Interviewer: How does an antibody grip a site where greasy helical side chains sit among charged ones, beside a strand and loops whose backbone needs hydrogen-bond partners? That is the problem posed by our target, a HicB-like antitoxin domain-containing protein.

The target sequence is: MIREFNVVIEKDSDGYFVASIPNLKGCHTQAKSLDILMVRIQEAAEICLEFENQDSPSTEFVGIQKIVVEV

The starting antibody Fv is: VH: EVQLVQSGAEVKKPGSSVKVSCKASGGSSSNLDFSWVRQAPGQGLEWMGGILDVFASTNYAQKFQGRVTITADESTSTAYMELSSLRSEDTAVYYCARGPNKKDPFGFDSWGQGTLVTVSS VL: NFMLTQPHSVSESPGKTVTISCTRSSGSIGSNYIYWYQQRPGSAPTTVIYRNTNRPSGVPDRFSGSIDSSSNSASLTISGLKTEDEADYYCQSFDLSVFKIVFGGGTKLTVL

Here is the predicted structure of the unmutated complex.
Amino acid sequence: MIREFNVVIEKDSDGYFVASIPNLKGCHTQAKSLDILMVRIQEAAEICLEFENQDSPSTEFVGIQKIVVEV
Amino acid sequence: EVQLVQSGAEVKKPGSSVKVSCKASGGSSSNLDFSWVRQAPGQGLEWMGGILDVFASTNYAQKFQGRVTITADESTSTAYMELSSLRSEDTAVYYCARGPNKKDPFGFDSWGQGTLVTVSS
Amino acid sequence: NFMLTQPHSVSESPGKTVTISCTRSSGSIGSNYIYWYQQRPGSAPTTVIYRNTNRPSGVPDRFSGSIDSSSNSASLTISGLKTEDEADYYCQSFDLSVFKIVFGGGTKLTVL
């Protein structure tokens, strides 16, 4: 069965691309290029799914919304 | 298949620091996952922390948070564990350990020979 | 966050079967894989069971691992017990939510 996940990608102050999957607890990694990052986050997701607690509640993706806050 | 060779035994004074090395050779040298496990005389195995390279993370047991630093050098396939503010209860054999590959980061199939660290006044 | 509890010691005669239990304090024993290690005096641990039931190459088939959800425990069973099986045995699991390794307290096996 095919499972789909949303990957959030950010760039840190050292120039690394950082990826995380919000609905897979602890699923994150980083790399110096986006191509390598996508390979690594795929690997991380596979491990998280293999070792995930089967009793964990599932969540449904609803959307991403940007907000603006003046500081 | 993979061999983990640790640095030699050390005798330390209370309040000092120790840095133990663990060099991997043979097998897959690209696996940078390492865990450090200690065993005080007559006691059980106690996990201190480790590197999970696939997750780009380094994790520490709560008991050692703030006193332990675990690092690795990719170019030499060597992990390091530094324990600071040593006390007599830190006297133990320190092991490094790792799994066969990146796909099983939570099990160990290779263990270093152990490094005895003795903390005495 | 959970603990793994093992009996402090077990003993049995050569040729017999011994079972070493590993009980999980909270959450289901089946939620995370269980690993078993053998440690002879003065030596580093070696793996005898990984991922609940699997034996590494070179580990005799008289070593077996099992999971029992009713008692919330894992077990290492050693049949045809030999004097060289006298060692300390540790179960181990992990807590994925905080990426931590959890060891049982260890069991000293004596072969009488």

Designer: Every structure and binding effect here is inferred by computation rather than measured. Numbering runs sequentially along each chain, not by an antibody scheme. At the start, heavy-chain CDR-H2 spans the target's strand at His28 to Gln30 and its helix around Ala44 and Ile47. Heavy-chain CDR-H3 and light-chain CDR-L1 and CDR-L3 converge on target Phe51. Each mutant is made from the best design so far, the incumbent, and compared with it.

Interviewer: Does heavy-chain F106L leave binding unchanged?

Designer: No, predicted binding goes down. In CDR-H3, Phe106 rests against target Phe51, whereas leucine finds no lasting partner, perhaps because it lacks the ring's reach. Heavy-chain Phe55 also loses target Cys27, and gains elsewhere, including a salt bridge from heavy-chain Lys103 to target Glu46, do not compensate. Phe106 stays.

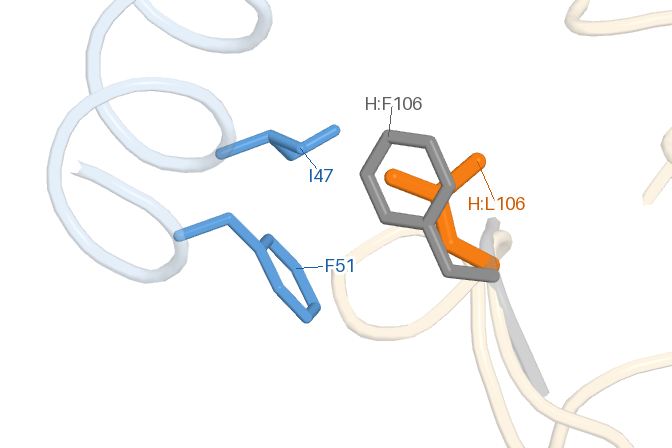
Heavy-chain F106L is shown near target Ile47 and Phe51, with the old side chain gray, the new one orange and target residues blue. In every panel, a dashed line is a polar contact in that particular model; the discussion ignores those that don't recur across predictions.

Interviewer: Relative to the incumbent, is heavy-chain N101S with light-chain F94L a tighter or a looser binder?

Designer: Tighter, by prediction, so both mutations carry forward. Heavy-chain position 101, in CDR-H3, has no stable contact before or after. In CDR-L3, Phe94 lies against target Phe51, while leucine only grazes it. These contacts don't explain the gain, and neither mutation can take the credit alone.

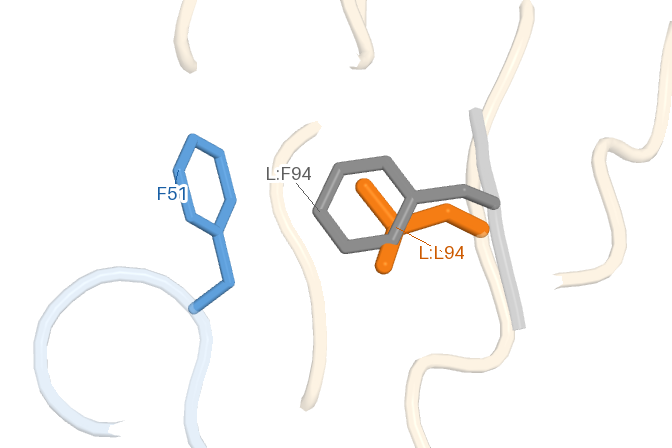
Light-chain F94L is shown beside target Phe51.

Interviewer: Does heavy-chain F106Y with light-chain S28R sacrifice binding strength?

Designer: Yes, computed strength falls, and neither is kept. Heavy-chain Tyr106 retains target Phe51, adds Ile47 and hydrogen-bonds to Glu50, while heavy-chain Lys103 pairs with target Glu43. In CDR-L1, Ser28 merely brushes target Asp55, and arginine brushes Gln54 as well. Burying a hydroxyl may cost more than its bond repays, but either mutation could be responsible.

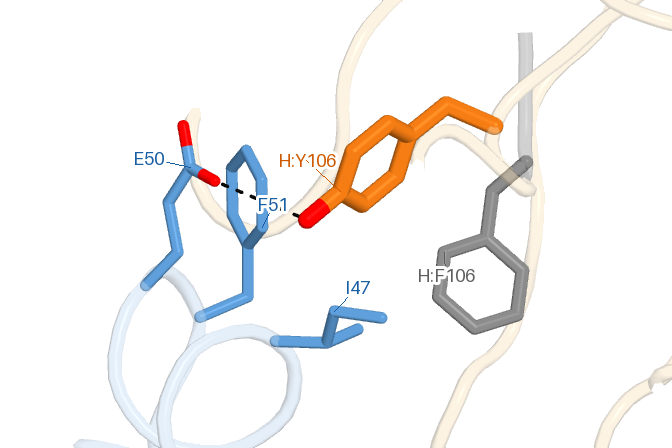
Heavy-chain F106Y is shown with target Ile47, Glu50 and Phe51.

Interviewer: Is the mutant with heavy-chain T58A and F106G predicted to bind more strongly?

Designer: No, it is predicted to bind far more weakly, and the incumbent stands. The antibody cannot be placed reliably on the target, so there are no new contacts to read. Thr58 in CDR-H2 has no regular partner to lose, whereas glycine at 106 removes the ring against target Phe51 and may loosen CDR-H3. That is the likelier cause, though it isn't isolated.

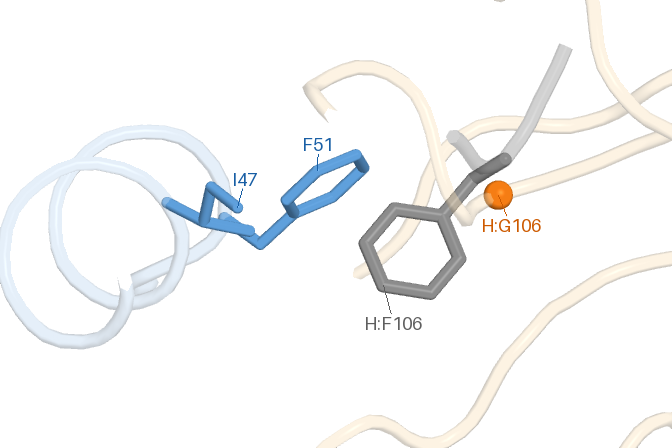
Heavy-chain F106G is shown with target Ile47 and Phe51.

Interviewer: Would you keep light-chain F99H or drop it?

Designer: Keep it; modelled binding improves. Phe99 in CDR-L3 sits against target Gly26 and His28. Histidine preserves that fit and adds a hydrogen bond to the Gly26 backbone. Glycine leaves its backbone accessible, which plausibly suits a ring with polar nitrogens. Elsewhere, light-chain Ser31 settles against target Asn53, and light-chain Tyr33 loses its packing with target Glu50.

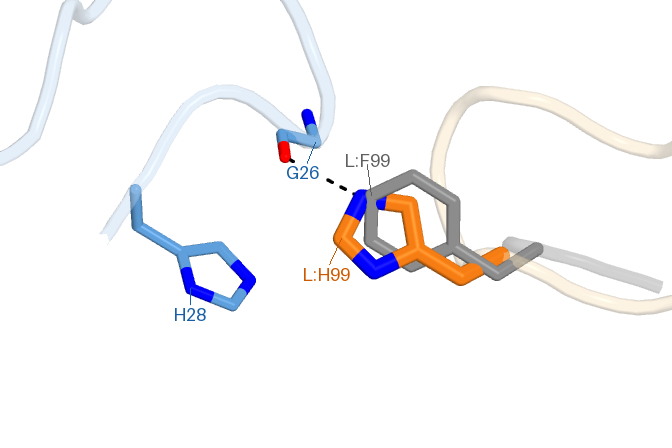
Light-chain F99H is shown beside target Gly26 and His28.

Interviewer: Which better describes light-chain S31Y: a stronger binder than the incumbent, or a weaker one?

Designer: A weaker one, as computed, so serine stays. Ser31 in CDR-L1 nestles against target Asn53. With tyrosine, that gives way to a hydrogen bond between their backbones, and light-chain Arg51 meets target Phe51. The new bond doesn't use the ring, so the bulk may bring no return, but the contacts leave the loss unclear.

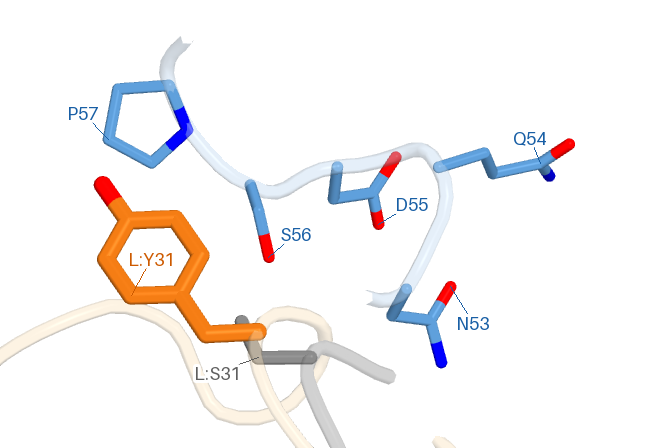
Light-chain S31Y is shown along the target stretch from Asn53 to Pro57.

Interviewer: Does light-chain K100L leave binding unchanged?

Designer: No, predicted binding goes up, and this becomes the incumbent. Neither lysine nor leucine at this CDR-L3 position consistently touches the target, and light-chain Ser31 loses its packing with target Asn53. Direct contacts offer no explanation; removing the charge might help the loop settle.

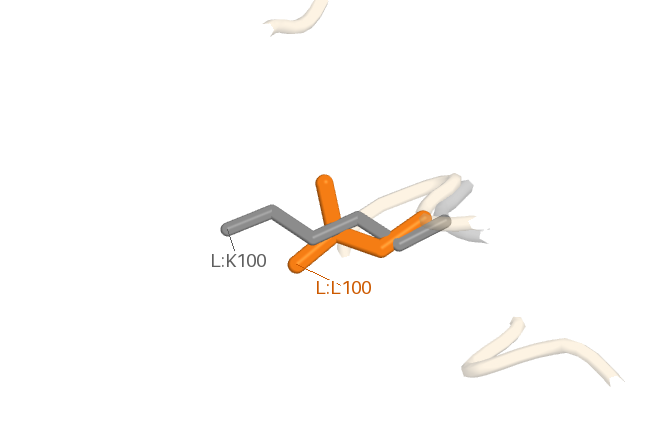
Light-chain K100L is shown with no target residue close enough to draw.

Interviewer: Against that incumbent, is light-chain L94Y tighter or looser?

Designer: Tighter in the prediction, and it is kept. Leu94 now lies against target Phe51. Tyrosine does too, and also hydrogen-bonds to that residue's backbone, so it probably satisfies both the greasy and the polar parts of the helix end. Light-chain Asn32 gains a bond to the same backbone, heavy-chain Asp104 reaches Phe51, and light-chain Ser31 bonds backbone to backbone with target Asn53. In exchange, light-chain Arg51 loses its salt bridge to target Glu50, and light-chain Leu96 leaves Phe51.

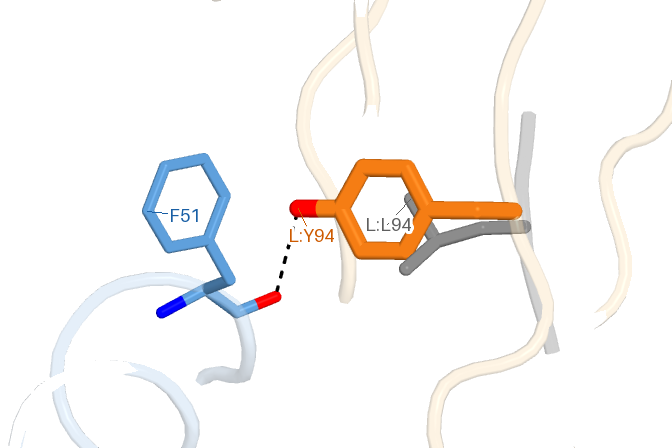
Light-chain L94Y is shown beside target Phe51.

Interviewer: Does heavy-chain K103F sacrifice binding strength?

Designer: Yes, a great deal of predicted strength, so it is dropped. Lys103 in CDR-H3 only skims target Ile47 and Phe51, while phenylalanine presses against Glu43 and Ile47. Light-chain Arg51 regains its bridge to target Glu50, but light-chain His99 loses packing with target Gly26. I infer that a positive charge near this glutamate-rich helix is worth more than extra packing.

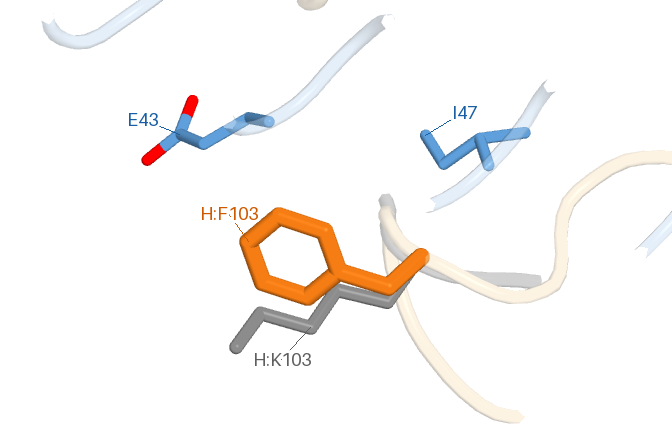
Heavy-chain K103F is shown with target Glu43 and Ile47.

Interviewer: Is heavy-chain K103M predicted to bind more strongly?

Designer: No, it is expected to bind far more weakly, and lysine stays. Methionine trades lysine's glancing contacts for packing against target Glu43, and the antibody shifts on the target. Heavy-chain Asp53 loses its backbone hydrogen bond with target Arg40, while heavy-chain Val54 and Ala56 leave target Ala44 and Thr29, respectively. Methionine is roughly lysine's shape without the charge, which strengthens the electrostatic reading.

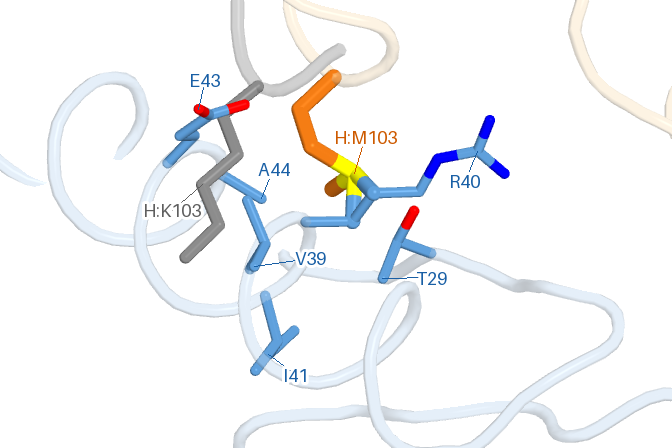
Heavy-chain K103M is shown with the old binder laid onto the new pose, near target Thr29, Arg40, Glu43 and Ala44.

Interviewer: Would you keep heavy-chain F55I or drop it?

Designer: Drop it; computed binding suffers badly. Phe55 in CDR-H2 covers target Ala44, Ile47 and Cys48, a nonpolar patch on the helix. Isoleucine retains only Ala44, although a backbone hydrogen bond with target His28 appears. The shorter, branched side chain seems unable to span the patch.

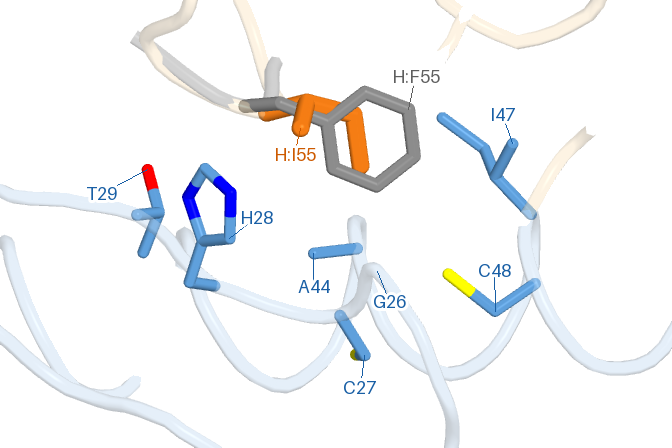
Heavy-chain F55I is shown with target His28, Ala44, Ile47 and Cys48.

Interviewer: Which better describes light-chain H99F: stronger than the incumbent, or weaker?

Designer: Weaker, by prediction, so histidine remains. Phenylalanine still contacts target Gly26 and His28 but cannot make histidine's bond to the Gly26 backbone. A salt bridge from heavy-chain Lys102 to target Glu43 and a hydrogen bond from light-chain Asn32 to target Glu52 don't make up the difference. This reversal supports the value of the polar ring.

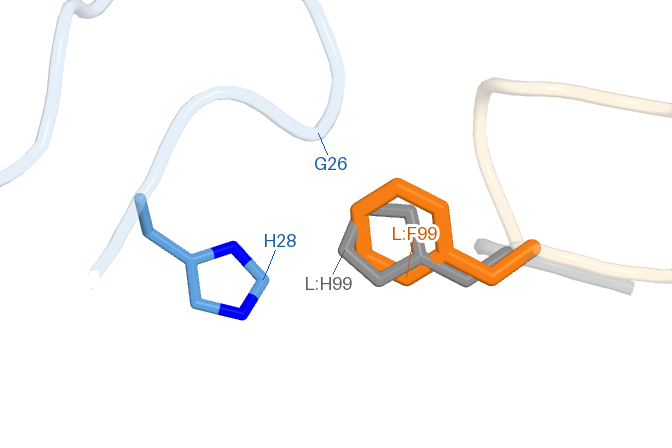
Light-chain H99F is shown beside target Gly26 and His28.

Interviewer: Do light-chain Y94H and H99T together leave binding unchanged?

Designer: No, modelled binding goes down sharply, and both are discarded. His94 still touches target Phe51 but lacks tyrosine's bond to its backbone, and Thr99 loses hold of target Gly26 and His28. Heavy-chain Asp104 and Pro105 also leave Phe51, though light-chain Leu96 returns to it. Both replacements may be too short, but their effects can't be separated.

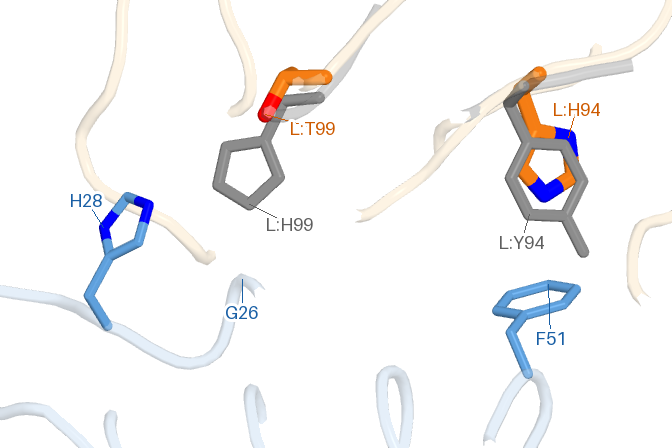
Light-chain Y94H and H99T are shown with target Gly26, His28 and Phe51.

Interviewer: Relative to the incumbent, is heavy-chain A56D tighter or looser?

Designer: Looser, as predicted here, so alanine stays. Ala56 in CDR-H2 fits against Thr29 and Gln30 on the target's strand. Aspartate keeps Gln30 and hydrogen-bonds to it, but gives up Thr29. Stripping water from a carboxylate for a neutral partner is probably a poor trade.

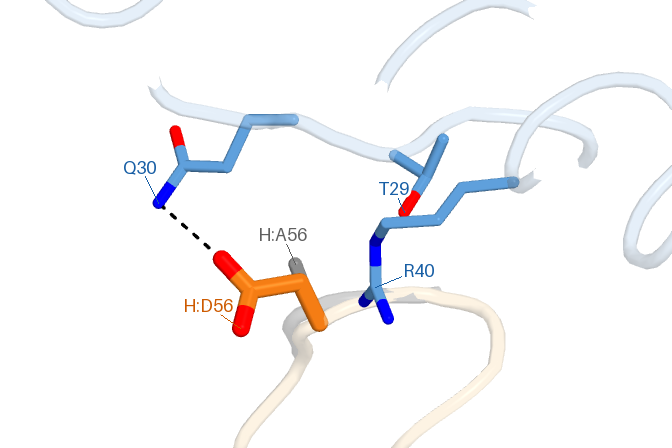
Heavy-chain A56D is shown with target Thr29, Gln30 and Arg40.

Interviewer: Does heavy-chain D104G with light-chain Y33L sacrifice binding strength?

Designer: Yes, computed strength drops steeply, and neither is kept. In CDR-H3, Asp104 contacts target Phe51, whereas glycine only grazes Ile47. In CDR-L1, leucine retains Phe51 but loses Tyr33's packing and hydrogen bond with target Glu50. Heavy-chain Pro105 comes off Ile47 and Phe51, although heavy-chain Phe106 picks up Ile47. A floppier loop, the missing tyrosine or both could explain the loss.

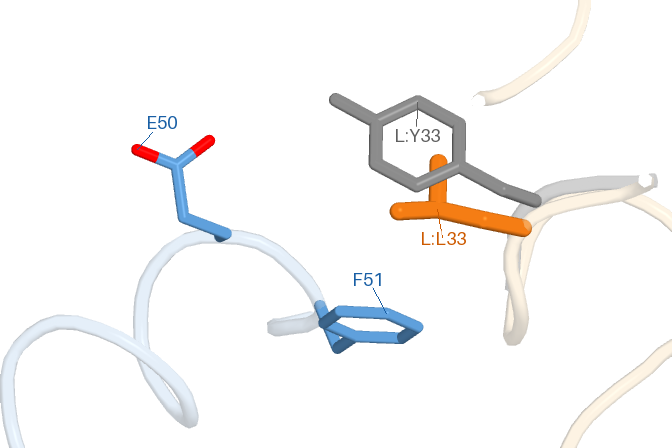
Light-chain Y33L is shown beside target Glu50 and Phe51.

Interviewer: Which design comes out best overall?

Designer: The one carrying heavy-chain N101S and light-chain F94Y, F99H and K100L, with position 94 reached by way of leucine. It is predicted to bind far better than the start, and its interface is modelled with confidence.

Its sequence is: VH: EVQLVQSGAEVKKPGSSVKVSCKASGGSSSNLDFSWVRQAPGQGLEWMGGILDVFASTNYAQKFQGRVTITADESTSTAYMELSSLRSEDTAVYYCARGPSKKDPFGFDSWGQGTLVTVSS VL: NFMLTQPHSVSESPGKTVTISCTRSSGSIGSNYIYWYQQRPGSAPTTVIYRNTNRPSGVPDRFSGSIDSSSNSASLTISGLKTEDEADYYCQSYDLSVHLIVFGGGTKLTVL

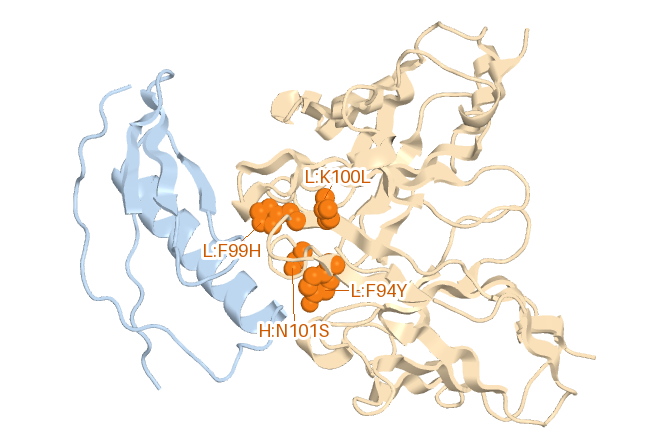
The whole final complex is shown with the target pale blue, the binder pale orange and side chains that differ from the start as orange spheres.

Interviewer: What does this target want from a binder?

Designer: The predictions favor aromatic rings on the helix's nonpolar face: heavy-chain Phe55 over target Ala44, Ile47 and Cys48, and heavy-chain Phe106 against target Phe51, with heavy-chain Val54 and Pro105 alongside. Around that core, they favor rings that also hydrogen-bond: light-chain Tyr94 to the target's Phe51 backbone and light-chain His99 to its Gly26 backbone. Light-chain Tyr33 does likewise with target Glu50, though its contribution isn't isolated.

They also favor a small, neutral heavy-chain Ala56 at the strand, a positive heavy-chain Lys103 near the acidic helix and, for unclear reasons, light-chain Leu100. They argue against shrinking the core rings, making heavy-chain 103 hydrophobic, putting an acid at heavy-chain 56 or adding a bulky ring at light-chain 31, even when the change brings new contacts.